Designing a minibinder against an Umboniibacter Activator of Hsp90 ATPase-like protein

A glutamate on a short helix, flanked by prolines and phenylalanines, puts a negative charge amid the greasy side chains of this site. The target is an Activator of Hsp90 ATPase-like protein from Umboniibacter, possibly just one domain of it, and the binder has 72 residues in three helices. All structures and outcomes here are model predictions, and none has been checked at the bench.

Target sequence: MSMVNEPAMTANFELSVEISAPLGEVWRSLIDDIGLWWPPEFFTSDKTKSIALEPFPGGRLFEDYGEHGGLLWYHVVAIEKESSLLLSGYLLPPFGGPAVTSLRVALAKSSSGVILTINDAIFGAVGGYDPVEDWRLLFEGGFKTFVERPKQ

Starting binder: GEEEEEEAEIAFALAFVRRQLEKVEAAPVGSLQFENPLMKVRIQYDRFVDAGHYDAAEEVRRLMEEVLERRQ

In silico complex, binder last:
Amino acid sequence: MSMVNEPAMTANFELSVEISAPLGEVWRSLIDDIGLWWPPEFFTSDKTKSIALEPFPGGRLFEDYGEHGGLLWYHVVAIEKESSLLLSGYLLPPFGGPAVTSLRVALAKSSSGVILTINDAIFGAVGGYDPVEDWRLLFEGGFKTFVERPKQ
Amino acid sequence: GEEEEEEAEIAFALAFVRRQLEKVEAAPVGSLQFENPLMKVRIQYDRFVDAGHYDAAEEVRRLMEEVLERRQ
Repeated sequence: MSMVNEPAMTANFELSVEISAPLGEVWRSLIDDIGLWWPPEFFTSDKTKSIALEPFPGGRLFEDYGEHGGLLWYHVVAIEKESSLLLSGYLLPPFGGPAVTSLRVALAKSSSGVILTINDAIFGAVGGYDPVEDWRLLFEGGFKTFVERPKQ
Repeated sequence: GEEEEEEAEIAFALAFVRRQLEKVEAAPVGSLQFENPLMKVRIQYDRFVDAGHYDAAEEVRRLMEEVLERRQ
């Protein structure tokens, strides 16, 4: 058996996405509709039945595998209606960890709608971790598209 | 309408696949950083087949084969 020692370090990443919709609608979609907008491609398991967010301090953001269990992505550390959601969690080795993470999702009004800003800060084994394009696919490809869909 | 939504969903899934394959190409063969994104590509292939999107499934297969050939 051999042990490999790797340094722990910090890294910070930021992404902003412009969304053409009213602040209240963007917030409600973000918080209440995660099971609708989260792309199935981003599920970590073929056993995943859904993803859910419990919008209160100590709540969970997690994948539900039904009888097969589940995966916790984050706990909610802070939430301020129509303003911000602060999450704390773990980055697992298949995703570039092991590391601990702090994820902030913030909304601010803009002249044409809302700017959604993601701040992803991590501490741990971060070699090869480069999440911006993954967050862009999730939020620009998934969430923005969901919110901006024409209403029926 | 529905055709535009379906095409957008396929395009999103293919963009996701391309992103996973970037990770595969950058990671040491046999590592978790190689195997996990490769598994996700295979899952997407199966999803396209199950949905009857055979042209998209073939595109996933072709992209995956190209990356794996380069990694030998």

Binder helix 1 lies against target P39, E41, F42 and L137 and reaches the acidic D134, while helix 2 meets target P40 and the loop around P94. Every swap is made in the binder, on the best design so far, called the parent.

Trial 1. N36L+R47I replaces two helix 2 residues that hydrogen bond to the target backbone, N36 at P94 and R47 at P40. Predicted binding is far weaker, and no reliable pose emerges. Neither new side chain can donate a hydrogen bond, which may be the problem, though the two effects cannot be separated.

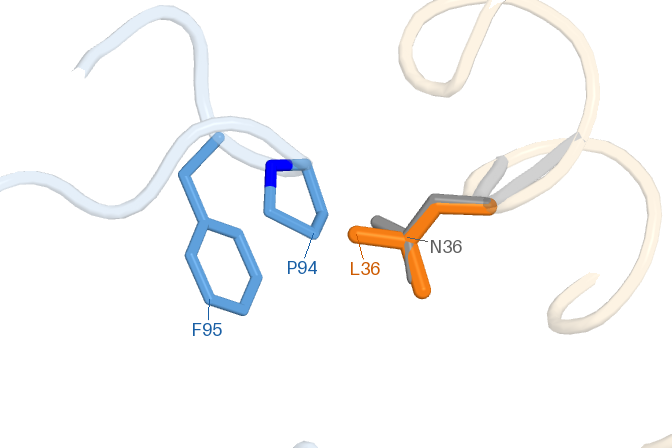
N36L overlaid on the parent's pose near target P94 and F95, with the old side chain gray, the new one orange and target residues blue. In every panel, a dashed line is a polar contact in that particular model; the text counts only contacts that most of the models share.

Trial 2. F12H+R19Y+Q20K alters helix 1. F12 rests against target P39, E41, F42, L137 and G141; R19 forms a salt bridge with target D134 and a hydrogen bond to the D130 backbone; Q20 only grazes D134. The set is predicted to diminish binding sharply, leaving the placement uncertain. A more polar ring on the hydrophobic patch and a lost salt bridge are both plausible causes.

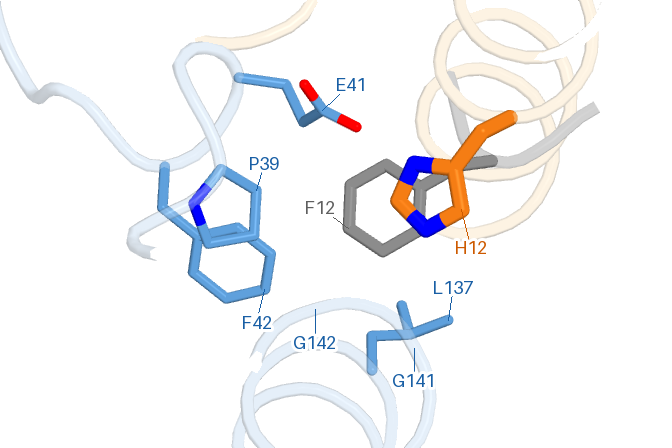
F12H beside target P39, E41, F42, L137 and G141.

Trial 3. Q44M changes a helix 2 glutamine that just brushes target E41. The variant is inferior by the score. M44 does pack against E41, and binder F16 gains contact with target L137 as R19 loses it. These shifts do not clearly explain the decline, although methionine cannot offer a carboxylate the polar partner that glutamine can.

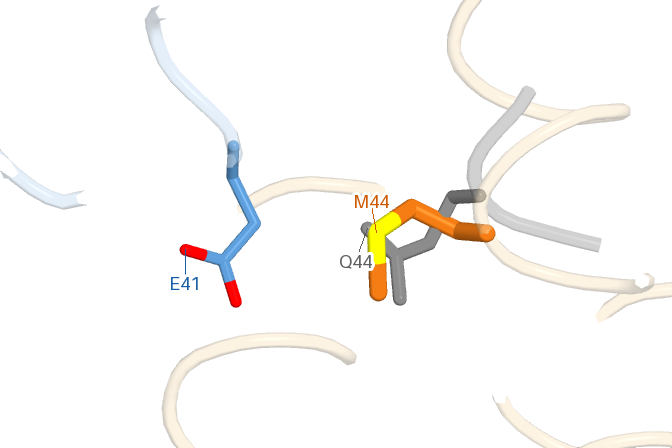
Q44M next to target E41.

Trial 4. A13T+R71K pairs a helix 1 alanine lying against target E41 with a helix 3 arginine that makes no lasting target contact. Predicted binding is stronger, and this becomes the parent. T13 hydrogen bonds to E41, and binder Q44 now packs against it too. K71 stays out of the interface, so the hydroxyl is the likelier contributor, although it is never tried alone.

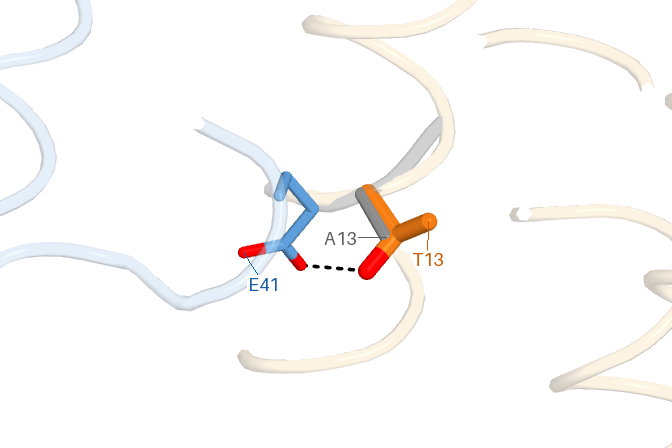
A13T next to target E41.

Trial 5. Q44S+R47E acts on helix 2, where Q44 leans on target E41 and R47 now only skims P40 and E41. By the score, the result is far inferior. S44 hardly reaches E41, while E47 brings a negative charge close to it. Repulsion probably adds to the loss of packing.

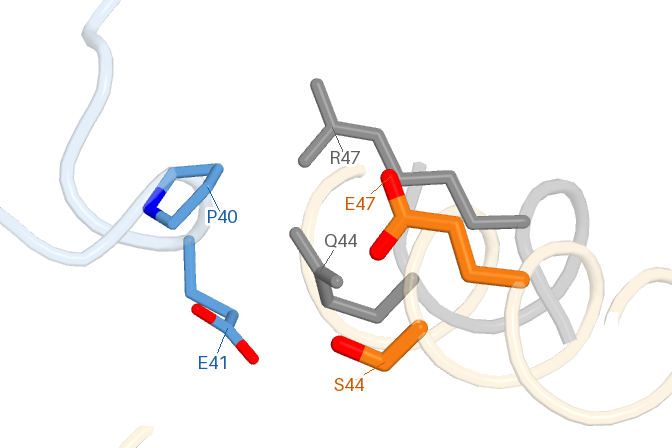
Q44S+R47E near target P40 and E41.

Trial 6. F12L+A15K+K23Y changes F12 on the hydrophobic patch, A15 at the edge of target L137, and K23, which forms a salt bridge with target D134. Predicted binding is much weaker, with no dependable pose. Less nonpolar surface, a charge beside L137 and a missing ion pair could each contribute.

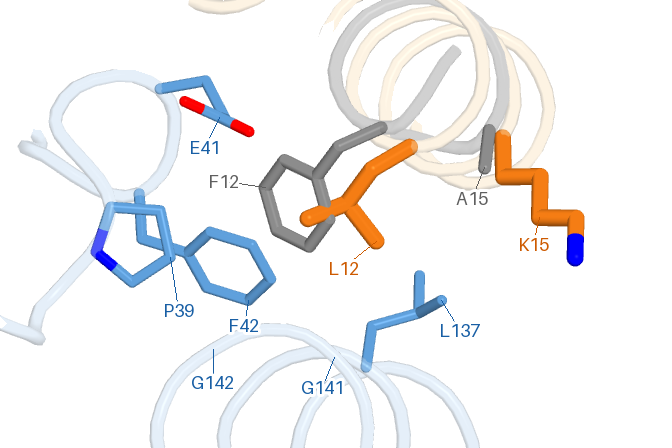
F12L and A15K by target P39, E41, F42 and L137.

Trial 7. F16D+R47A removes the helix 1 ring that sits on target E41 and F42, plus the arginine lightly touching target P40 and E41. The pair is predicted to diminish binding greatly, and the binder finds no convincing position. Aspartate would likely be a poor neighbor for both a carboxylate and an aromatic ring, and losing the arginine's positive charge may compound that.

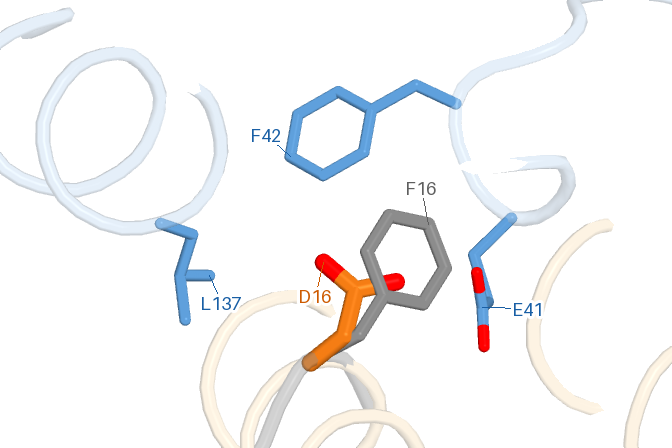
F16D overlaid on the parent's pose, near target E41, F42 and L137.

Trial 8. F16L+Q44F changes two residues that contact target E41, with F16 also touching F42. Predicted binding is again far weaker, and the pose is unresolved. Leucine keeps position 16 hydrophobic, so the ring's shape may matter, but a bulky F44 crowding E41 could equally be responsible.

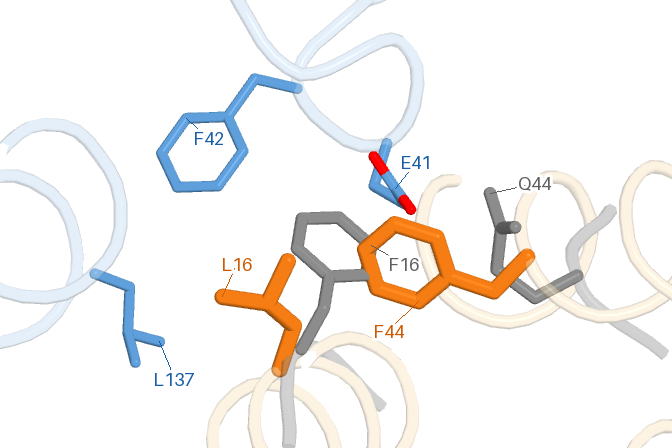
F16L+Q44F around target E41, F42 and L137.

Trial 9. F12L+Q33Y swaps the patch-covering F12 and a helix 2 glutamine that hydrogen bonds to the backbone of target P93. This variant is greatly inferior by the score and has no trustworthy pose. It may suffer from weakening two separate footholds at once.

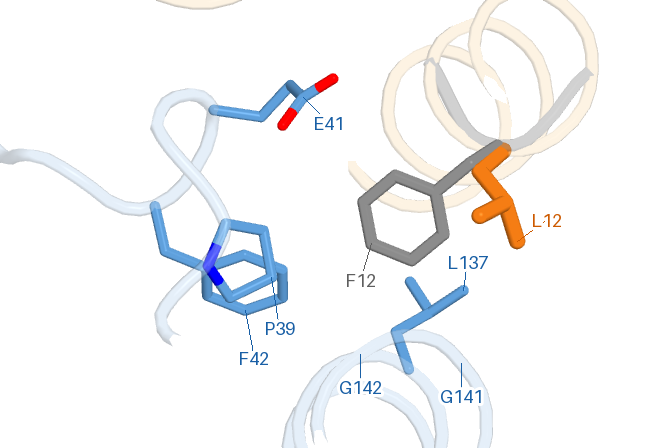
F12L overlaid on the parent's pose, among target P39, E41, F42, L137 and G141.

Trial 10. T13H+N36F replaces the threonine bonded to target E41 and the asparagine now resting on target P94. Together they are predicted to diminish binding severely, and no clear docking remains. Both put rings where small polar residues fit, so crowding is a reasonable guess.

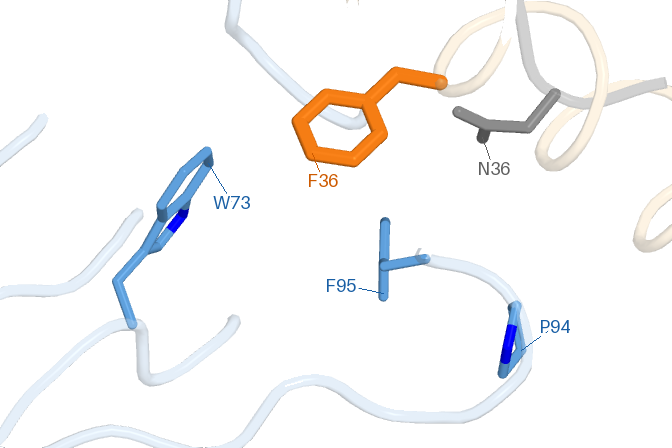
N36F near target W73, P94 and F95.

Trial 11. K40L changes a helix 2 lysine in marginal contact with target F95. The swap is predicted to boost binding and joins the parent. L40 packs against target T44, and binder I43 picks up target D46. The gain belongs to this swap alone, probably because leucine settles against the loop without the cost of burying a charge.

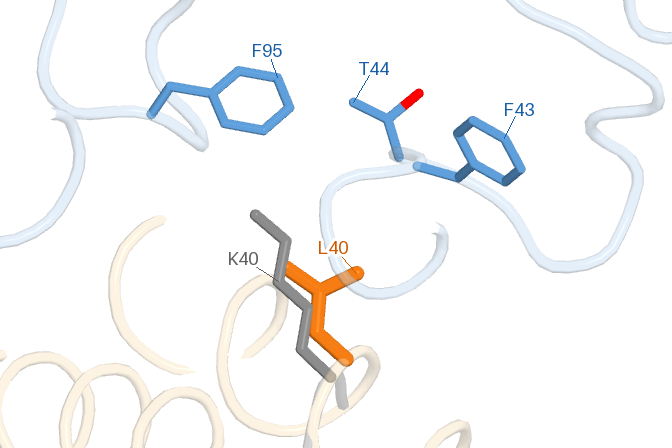
K40L among target F43, T44 and F95.

Trial 12. M39R replaces a helix 2 methionine that scarcely meets target T44. Predicted binding is essentially unchanged, so the parent stays. R39 hydrogen bonds to the T44 backbone, but that may do little more than replace a bond to water.

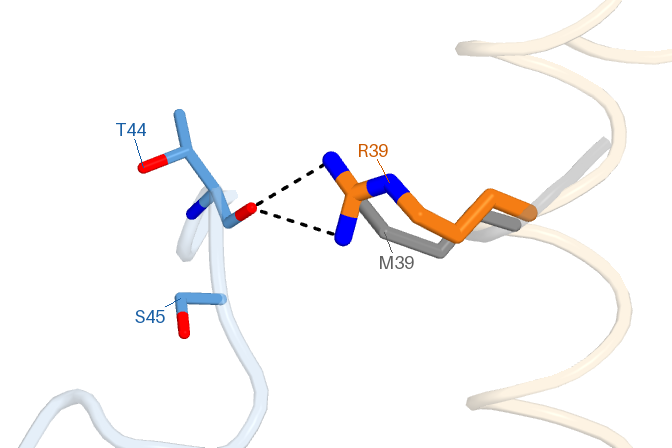
M39R beside target T44 and S45.

Trial 13. R19L+Q44N removes the arginine engaging target D130, E133, D134 and L137 and shortens the glutamine lying on target E41. Predicted binding is far weaker. The binder adopts a different pose, with L19 on target T44 and S45 and N44 hydrogen bonded to the target P94 backbone. R19's polar contacts may help fix the original orientation, though Q44N could share the blame.

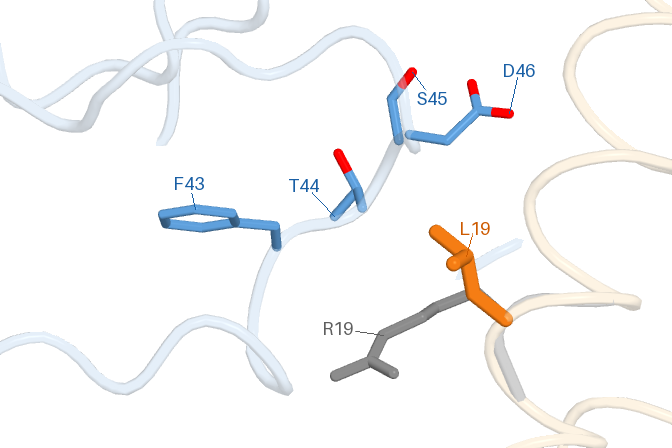
R19L near target F43, T44, S45 and D46, with the parent overlaid on the new pose.

Trial 14. F12I+R47M changes F12, still spread across the hydrophobic patch, and R47, at the fringe of target P40 and E41. The design is far inferior by the score, with no credible pose. Isoleucine may cover the patch less well than a flat ring, and methionine gives up a positive charge near E41.

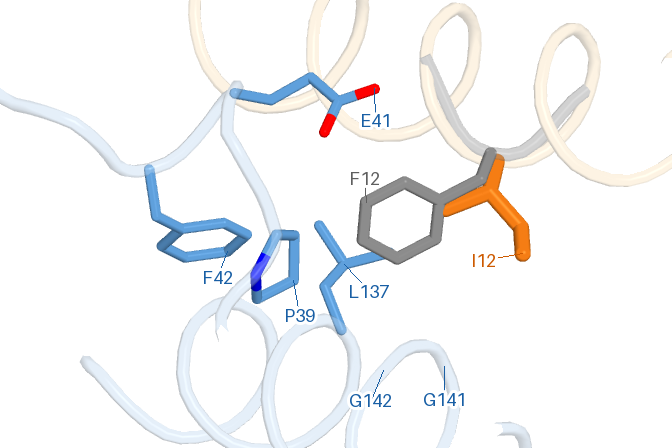
F12I overlaid on the parent's pose, by target P39, E41, F42, L137 and G141.

Trial 15. E9R+M39R+M64I involves a helix 1 glutamate faintly touching target E41 and R149, the methionine near target T44, and a helix 3 methionine away from the interface. Predicted binding is stronger, and all three swaps enter the parent. R9 forms a salt bridge with E41, R39 bonds to the T44 backbone, and I64 makes no stable contact. Binder L32, N36 and I43 gain packing on target P93, F95 and S45, respectively. Since M39R alone was neutral, turning repulsion into attraction at position 9 is the likeliest explanation, though it is not isolated.

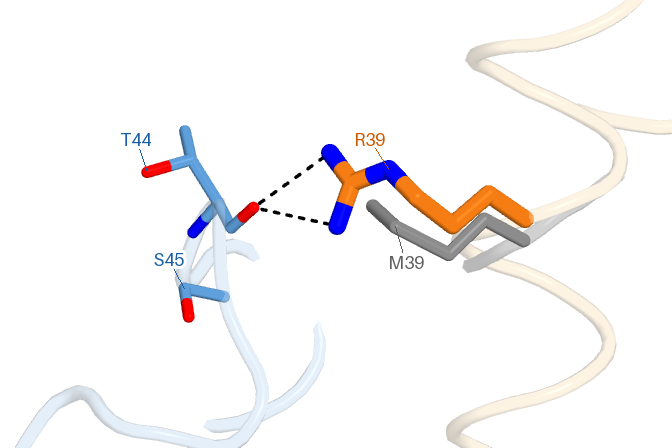
M39R, one of this trial's swaps, beside target T44 and S45.

Trial 16. R39Y exchanges the arginine bonded to the target T44 backbone. The variant is about level by the score, and the parent keeps R39. Y39 packs on target S45 and hydrogen bonds to the backbone and side chain of D46. Binder R47 gains packing on target P40, while R19 loses it on E133. Position 39 appears tolerant, since different contacts give much the same result.

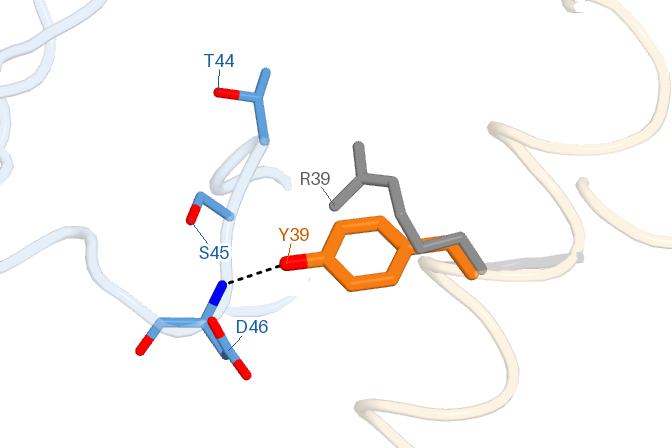
R39Y near target T44, S45 and D46.

The best design comes from trial 15 and carries E9R+A13T+M39R+K40L+M64I+R71K. Its predicted binding is far stronger than that of the starting binder, and its interface is modeled with confidence.

Final binder: GEEEEEEARIAFTLAFVRRQLEKVEAAPVGSLQFENPLRLVRIQYDRFVDAGHYDAAEEVRRLIEEVLERKQ

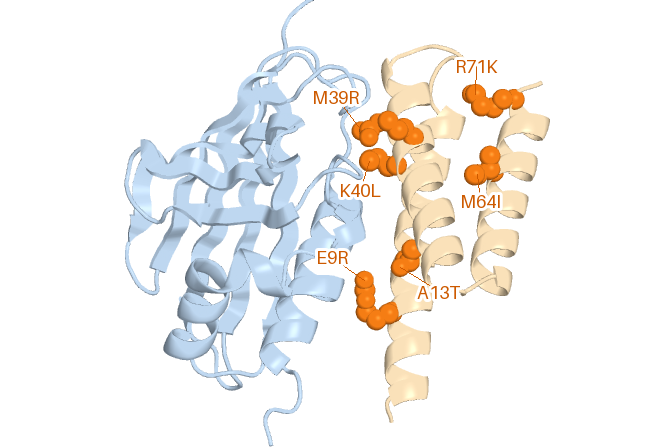
The final complex, with the target pale blue, the binder pale orange and side chains that differ from the start as orange spheres.

For this target, the predictions favor aromatic rings at binder positions 12 and 16 over the patch around target F42, and positive or hydrogen-bonding partners around target E41: R9, T13, Q44 and R47. They also favor keeping binder R19 and K23 opposite target D134, the amides Q33 and N36 along the target's P93–F95 loop, and leucine at 40 against target T44. Position 39 accepts methionine, arginine or tyrosine.

They disfavor acids near target E41, methionine at binder position 44, smaller side chains at 12 or 16, and replacing the polar anchors with greasy or bulky residues. Most of those warnings come from combined swaps, so they are firmer as a pattern than for any single position.